The target is a CRIB domain-containing protein.

Target sequence: MTTTYRLKDGDRVVATSPADFLHQLHIGSRFDSEGTDTEYMHRFAQRLQELEGYFVSTESPDAFLADLVAHGFVIQER

Starting nanobody, numbered sequentially along the chain: QVQLVESGGGLVQPRGSLRLSCAASGFTSRFIRVSWYRQAPGKEREMVSTISGIILRDNYSDSVKGRFTISRDNAKNTVYLHMNSLKPEDTAVYYCNALSSRGNPWGQGTQVTVSS

The two are predicted to dock like this:
């Protein structure tokens, strides 16, 4: 089953799981595509803290996505 | 106070190319998002392209996909709009707009004219 996620910037990501969400976010990042999904997650979280001033977990893709939703960076659509 | 200055507009022939620049001045110029908009006479301002400072993805309106490319130069705090295969319908004033935690400034605009 796929889920559509709307991002704060107005972009959308379609993914089958939180891990797939992270992967799709990573490979779609034209300027930040290096390394593993986990390395990307850490870089993303760092930029988010610097620019928005809040923390999101990098312990797992599930926690990462949940925190993004809780802070309003991501809205889950059907 | 952050200020945005657009440059690079001008008169160009159809199928020509042009590079617009949006330079940020002021302390702490990192942005959540930078966007290019355009407004032709008598028309509403429309989004052209966007680059996210967090996601680092670029997006384009359907009317410019495949012809325009947005990019950024972190060292210069500048965002570019590379315009190729220009058409008369691209004629407009082009504006950059940035979203940050401290505001949402606009530049003054730069005129792009594609002769017919």
């Amino acid at each position: 089953m796929t889920t559509t996620y709307r991002l704060k910037d107005g972009d959308r990501v379609v993914a089958t799981s939180p891990a797939d969400f992270l992967h799709q976010l990573h490979i779609g990042s034209r300027f930040d595509s290096e390394g593993t999904d986990t390395e990307y997650m850490h870089r993303f979280a760092q930029r988010l803290q610097e620019l928005e001033g809040y923390f999101v977990s990098t312990e797992s893709p599930d926690a990462f996505l949940a925190d993004l939703v809780a802070h309003g960076f991501v809205i889950q659509e059907r | 106070q952050v200020q945005l200055v657009e440059s690079g507009g001008g008169l160009v022939q159809p199928r020509g190319s042009l590079r617009l620049s949006c330079a940020a001045s002021g302390f702490t110029s990192r942005f959540i998002r930078v966007s290019w908009y355009r407004q032709a006479p008598g028309k509403e301002r429309e989004m052209v392209s966007t680059i996210s400072g967090i996601i680092l993805r670029d997006n384009y309106s359907d009317s410019v996909k495949g012809r325009f490319t947005i990019s950024r130069d972190n060292a210069k705090n500048t965002v570019y709009l590379h315009m190729n295969s220009l058409k008369p319908e691209d004629t407009a004033v082009y504006y950059c707009n940035a979203l940050s935690s401290r505001g949402n400034p606009w530049g003054q605009g730069t005129q792009v004219t594609v002769s017919s």

All structures and binding effects described here are computed predictions rather than measurements.

Problem: The starting binder, our first incumbent, has no reliable pose. What do p.Ile54Leu and p.Leu56Gly, both in CDR2, do to its predicted affinity?

Solution: They lower it. The pose remains uncertain, so contacts offer no explanation.

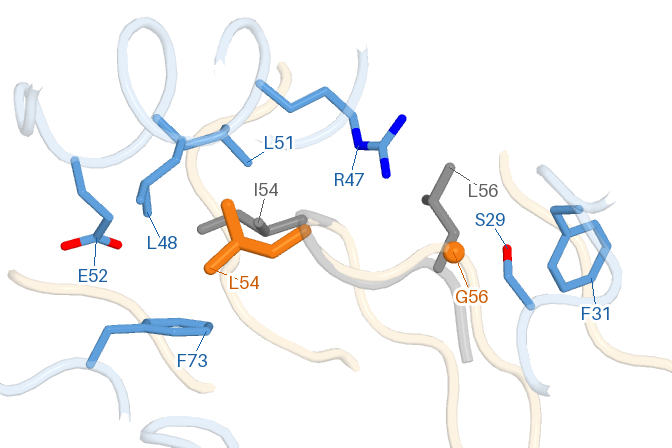
Substitutions p.Ile54Leu and p.Leu56Gly near target Phe31, Arg47 and Leu51, with old side chains gray, new ones orange and target residues blue. Here and below, any dashes link polar atoms that lie close in one sampled model; the text counts only contacts that most of the models share.

Problem: True or false: p.Ile32Asp in CDR1 with p.Leu56Tyr, at positions without dependable contacts, would boost predicted affinity.

Solution: False; it goes down. Again the model cannot place the binder.

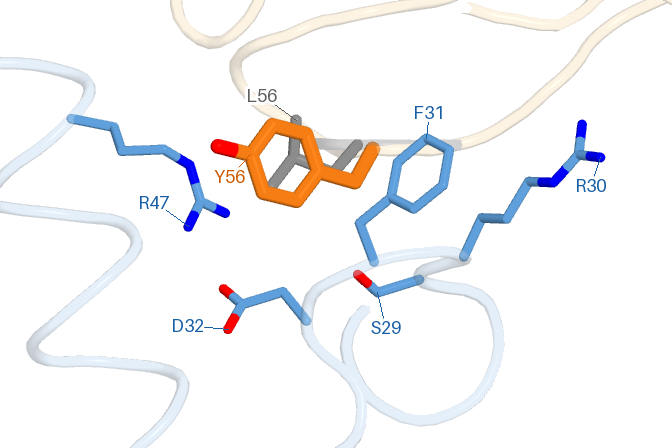
Substitution p.Leu56Tyr near target Arg30, Phe31 and Asp32.

Problem: True or false: with p.Ile54Leu and p.Ile55Thr replacing two isoleucines that lack known partners, the binder is predicted to bind less tightly than the incumbent.

Solution: False; it is predicted to bind far more tightly and becomes the incumbent. Leu54 nestles against target Arg47, Leu48, Leu51, Glu52 and Phe73, its backbone hydrogen-bonding to Arg47. Thr55 meets target Leu25, Phe44 and Phe73, with a backbone hydrogen bond to Tyr40. The pair probably fits this largely hydrophobic patch better, though neither substitution can claim sole credit.

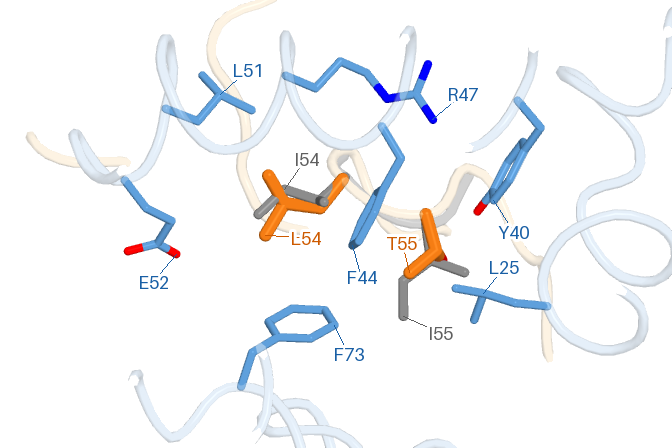
Substitutions p.Ile54Leu and p.Ile55Thr near target Tyr40, Phe44, Leu51 and Phe73.

Problem: Binder Arg57 forms a salt bridge with target Asp11, hydrogen-bonds to the backbone of Gln24 and Leu25, and lies against Leu25, Gly28 and Ser29. Does p.Arg57Glu weaken predicted binding?

Solution: Yes, greatly, and the pose becomes uncertain. Glutamate would likely repel Asp11 and cannot donate arginine's side-chain hydrogen bonds.

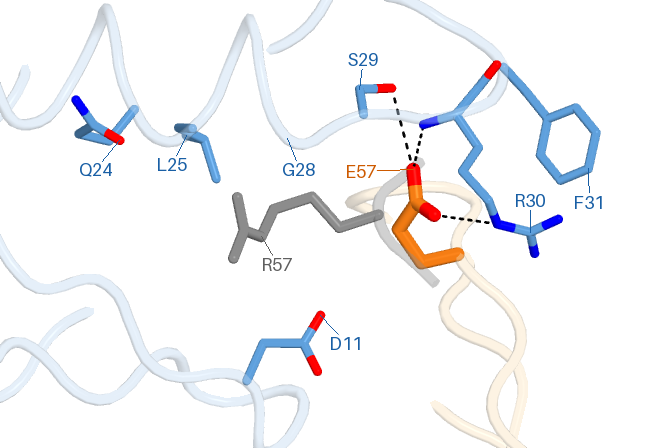
Substitution p.Arg57Glu near target Asp11, Gln24 and Leu25.

Problem: Binder Thr55 sits against target Phe44 and Phe73, while Leu56 pairs backbones with target Arg30 and touches Phe31, Asp32 and Arg47. What do p.Thr55Ile and p.Leu56Ile do to predicted affinity?

Solution: They lower it sharply, leaving no reliable pose. Extra bulk at 55 or beta-branching at 56 could disturb the loop; this design cannot separate the two.

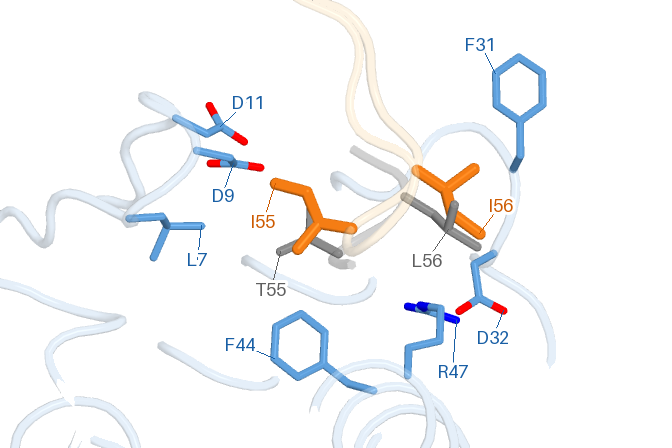
Substitutions p.Thr55Ile and p.Leu56Ile near target Phe31, Phe44 and Arg47.

Problem: True or false: p.Leu54Phe, changing the side chain nestled among target Leu48, Leu51 and Phe73, would boost predicted affinity.

Solution: False; it falls. Phe54 keeps most of leucine's neighbors but stops packing against target Arg47. The binder gains contacts with target Asp9, while its Leu56 and Ile70 lose backbone hydrogen bonds to target Arg30. The ring may push the binder out of register.

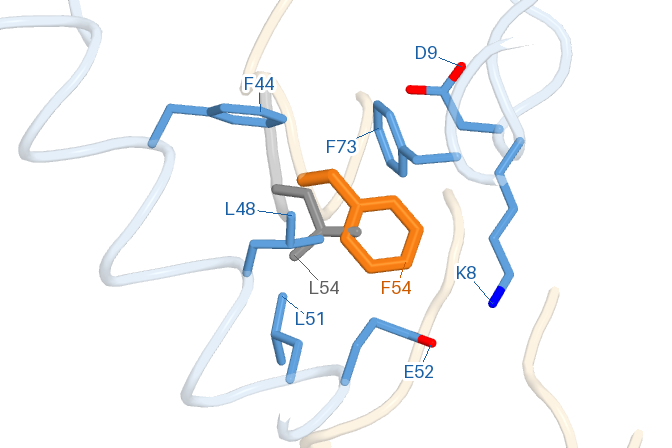
Substitution p.Leu54Phe near target Leu48, Leu51 and Phe73.

Problem: Binder Asp58 in CDR2 forms a salt bridge with target Arg30. True or false: the p.Asp58Glu variant is predicted to bind less tightly than the incumbent.

Solution: True, by a wide margin. The salt bridge survives and binder Ser52 gains a hydrogen bond to target Asp9, but Leu56 loses its backbone bond to target Arg30 and Leu54 leaves target Glu52. One extra methylene apparently shifts the loop, so charge alone seems insufficient.

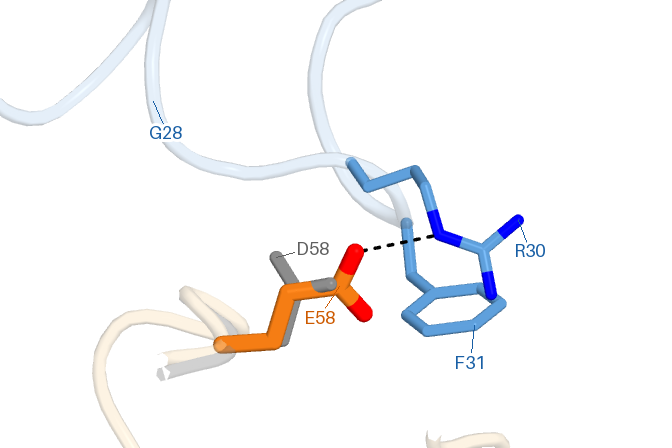
Substitution p.Asp58Glu near target Gly28, Arg30 and Phe31.

Problem: Does p.Leu54Met, replacing the leucine that rests on the target's hydrophobic patch, weaken predicted binding?

Solution: Yes, severely, and no dependable pose remains. Methionine is hydrophobic too, but its longer, flexible chain may seat the loop poorly.

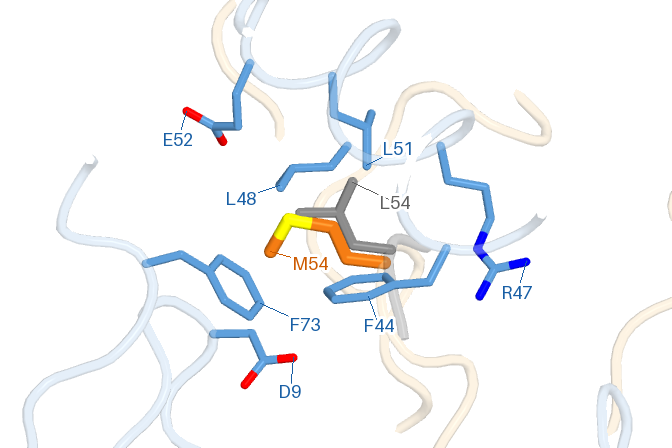
Substitution p.Leu54Met near target Phe44, Leu51 and Phe73.

Problem: What does p.Leu54Thr, at the same spot among target Leu48, Leu51 and Phe73, do to predicted affinity?

Solution: Nothing meaningful, and the incumbent stays. Thr54 touches target Phe44, Leu51 and Phe73 and keeps the backbone bond to Arg47. Compact shape may matter more here than hydrophobicity. Binder Ser52 gains a bond to target Asp9 and Leu56 loses its bond to target Arg30, so that exchange cannot by itself explain the earlier declines.

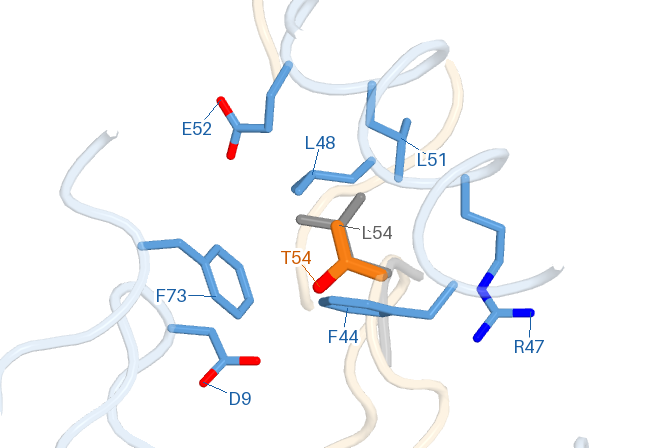
Substitution p.Leu54Thr near target Phe44, Leu51 and Phe73.

Problem: Binder Leu56 and Asp58 both engage target Arg30, through backbone pairing and a salt bridge respectively. True or false: p.Leu56Trp with p.Asp58Tyr would boost predicted affinity.

Solution: False; it drops steeply and the pose is lost. Tyrosine cannot form the salt bridge, and either ring might crowd the target's loop.

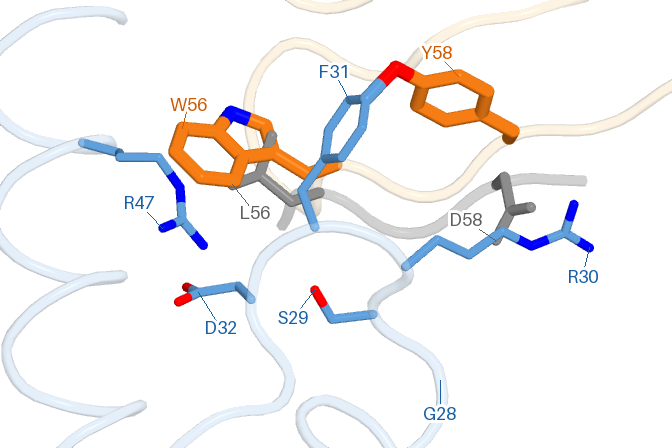
Substitutions p.Leu56Trp and p.Asp58Tyr near target Arg30, Phe31 and Asp32.

Problem: Binder Arg33 in CDR1 only grazes target Asp9. True or false: the p.Arg33Gly variant is predicted to bind less tightly than the incumbent.

Solution: True. Gly33 makes no lasting contact, and Leu54 slips off target Glu52, although Ser52 gains a bond to target Asp9. Arginine may offer electrostatic attraction, or glycine may loosen the loop.

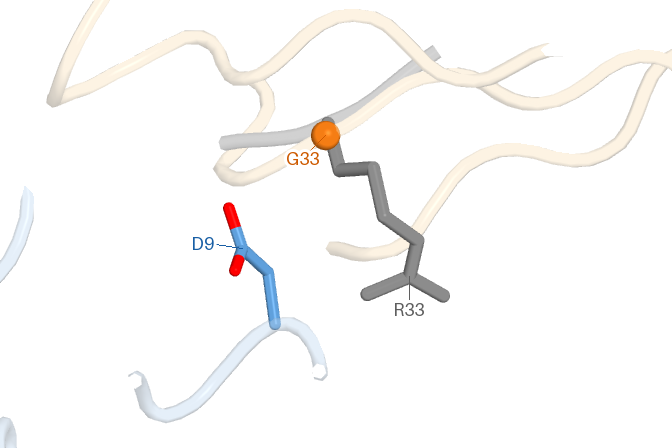
Substitution p.Arg33Gly near target Asp9.

Problem: Binder Phe31 in CDR1 just brushes target Leu51. Does p.Phe31Val weaken predicted binding?

Solution: Yes, markedly. Val31 has no stable target partner. The binder's own Arg30 leaves target Leu51, and Leu54 and Leu56 each lose a contact, despite new bonds to target Asp9. The ring may brace the binding loops.

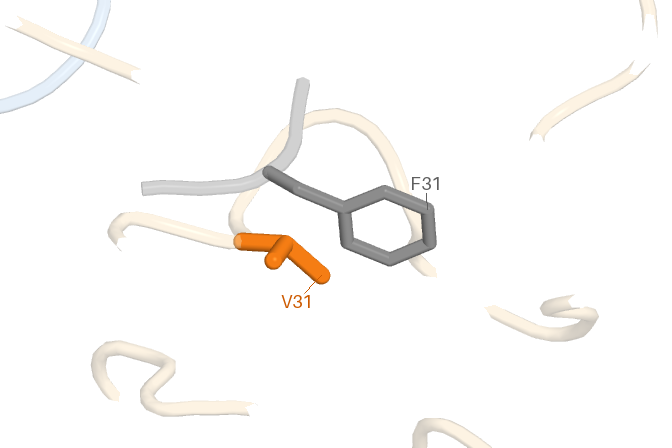
Substitution p.Phe31Val, with no target residue close enough to draw.

Problem: Binder Arg33 and Ser52 each make only glancing contact with target Asp9. What do p.Arg33Lys and p.Ser52Met do to predicted affinity?

Solution: They lower it greatly, and the model loses confidence in the pose. Methionine could crowd the base of CDR2, but the lysine may also contribute.

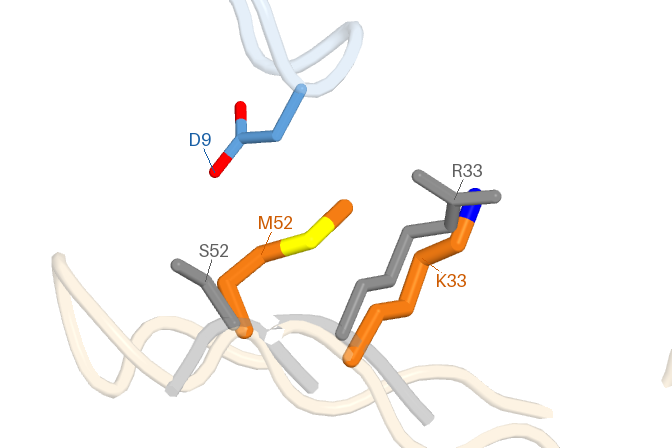
Substitutions p.Arg33Lys and p.Ser52Met near target Asp9.

Problem: Binder Gly53 skims target Arg47 and Leu51, and Thr55 rests on Leu25, Phe44 and Phe73. True or false: p.Gly53Leu with p.Thr55Ile would boost predicted affinity.

Solution: False; it plunges, with no reliable pose. The turn may need glycine's flexibility. Every design so far with Ile55 also lacks a clear pose, which casts suspicion on that residue without isolating it.

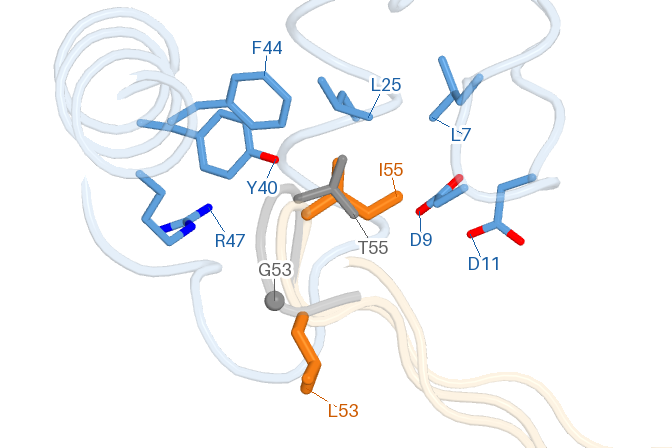
Substitutions p.Gly53Leu and p.Thr55Ile near target Tyr40, Phe44 and Arg47.

Problem: Binder Asn59 in CDR2 hydrogen-bonds to target Asp11. True or false: the p.Asn59Leu variant is predicted to bind less tightly than the incumbent.

Solution: False; predicted binding tightens, and this design becomes the incumbent. Leu59 lies against Asp11, while binder Ser71 loses contact with target Phe31. An exposed hydrogen bond may be worth little, and leucine might shield the neighboring salt bridge between Arg57 and target Asp11.

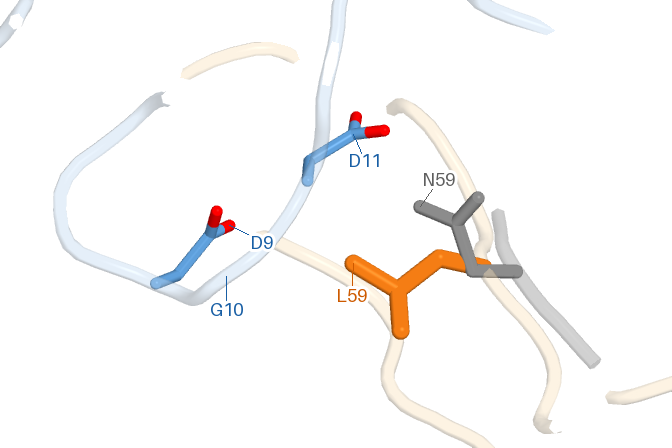
Substitution p.Asn59Leu near target Asp9, Gly10 and Asp11.

Problem: In this incumbent, Leu56 pairs backbones with target Arg30 and Phe31 and touches Phe31, Asp32 and Arg47. Does p.Leu56Gly weaken predicted binding?

Solution: No, it strengthens it, and the substitution is kept. Gly56 retains both backbone bonds. Binder Gly53 gains a backbone hydrogen bond to target Arg47, and Asp58 and Arg72 now meet target Phe31. Removing the side chain probably lets the loop settle closer. The opening design included this substitution and fared worse, but it lacked Thr55 and Leu59, so context seems to matter.

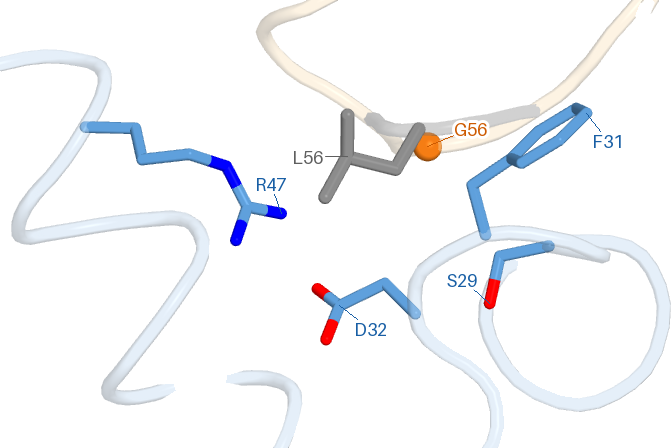
Substitution p.Leu56Gly near target Phe31, Asp32 and Arg47.

Problem: Binder Ser29 in CDR1 has no lasting contact with the target. What does p.Ser29Phe do to predicted affinity?

Solution: It lowers it sharply, and the pose becomes uncertain. Target contacts do not explain this; the ring might reshape CDR1.

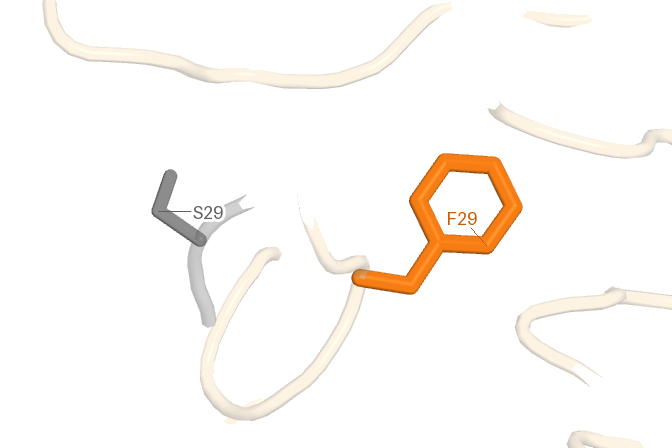
Substitution p.Ser29Phe laid onto the incumbent's pose, with no target residue close enough to draw.

The best design carries p.Ile54Leu, p.Ile55Thr, p.Leu56Gly and p.Asn59Leu. It has a confident pose and is predicted to bind far better than the start.

Final sequence: QVQLVESGGGLVQPRGSLRLSCAASGFTSRFIRVSWYRQAPGKEREMVSTISGLTGRDLYSDSVKGRFTISRDNAKNTVYLHMNSLKPEDTAVYYCNALSSRGNPWGQGTQVTVSS

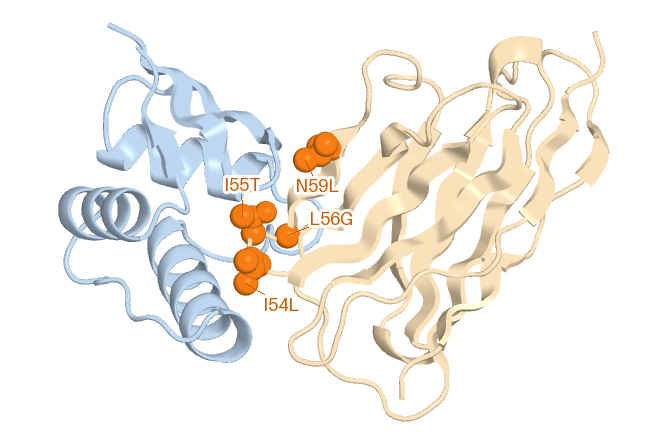
The final complex, with the target pale blue, the binder pale orange and side chains that differ from the start as orange spheres.

The predictions favor an interface carried by CDR2. A compact leucine or threonine at binder position 54, beside Thr55, suits the patch around target Phe44, Leu51 and Phe73. Glycines at 53 and 56 make backbone hydrogen bonds to target Arg47 and to target Arg30 and Phe31, respectively. Arg57 supplies a positive charge for target Asp11, with Leu59 alongside, and the short, acidic Asp58 pairs with target Arg30. Framework residues Tyr60, Ile70 and Arg72 add contacts to target Arg30 and Phe31, while the binder's Arg30 forms a salt bridge with target Glu50.

The models disfavor phenylalanine or methionine at 54, glutamate at 57 or 58 and, less certainly, extra bulk at 52, 53, 55 and 56. They also favor keeping the binder's Ser29, Phe31 and Arg33, even though these residues hardly reach the target.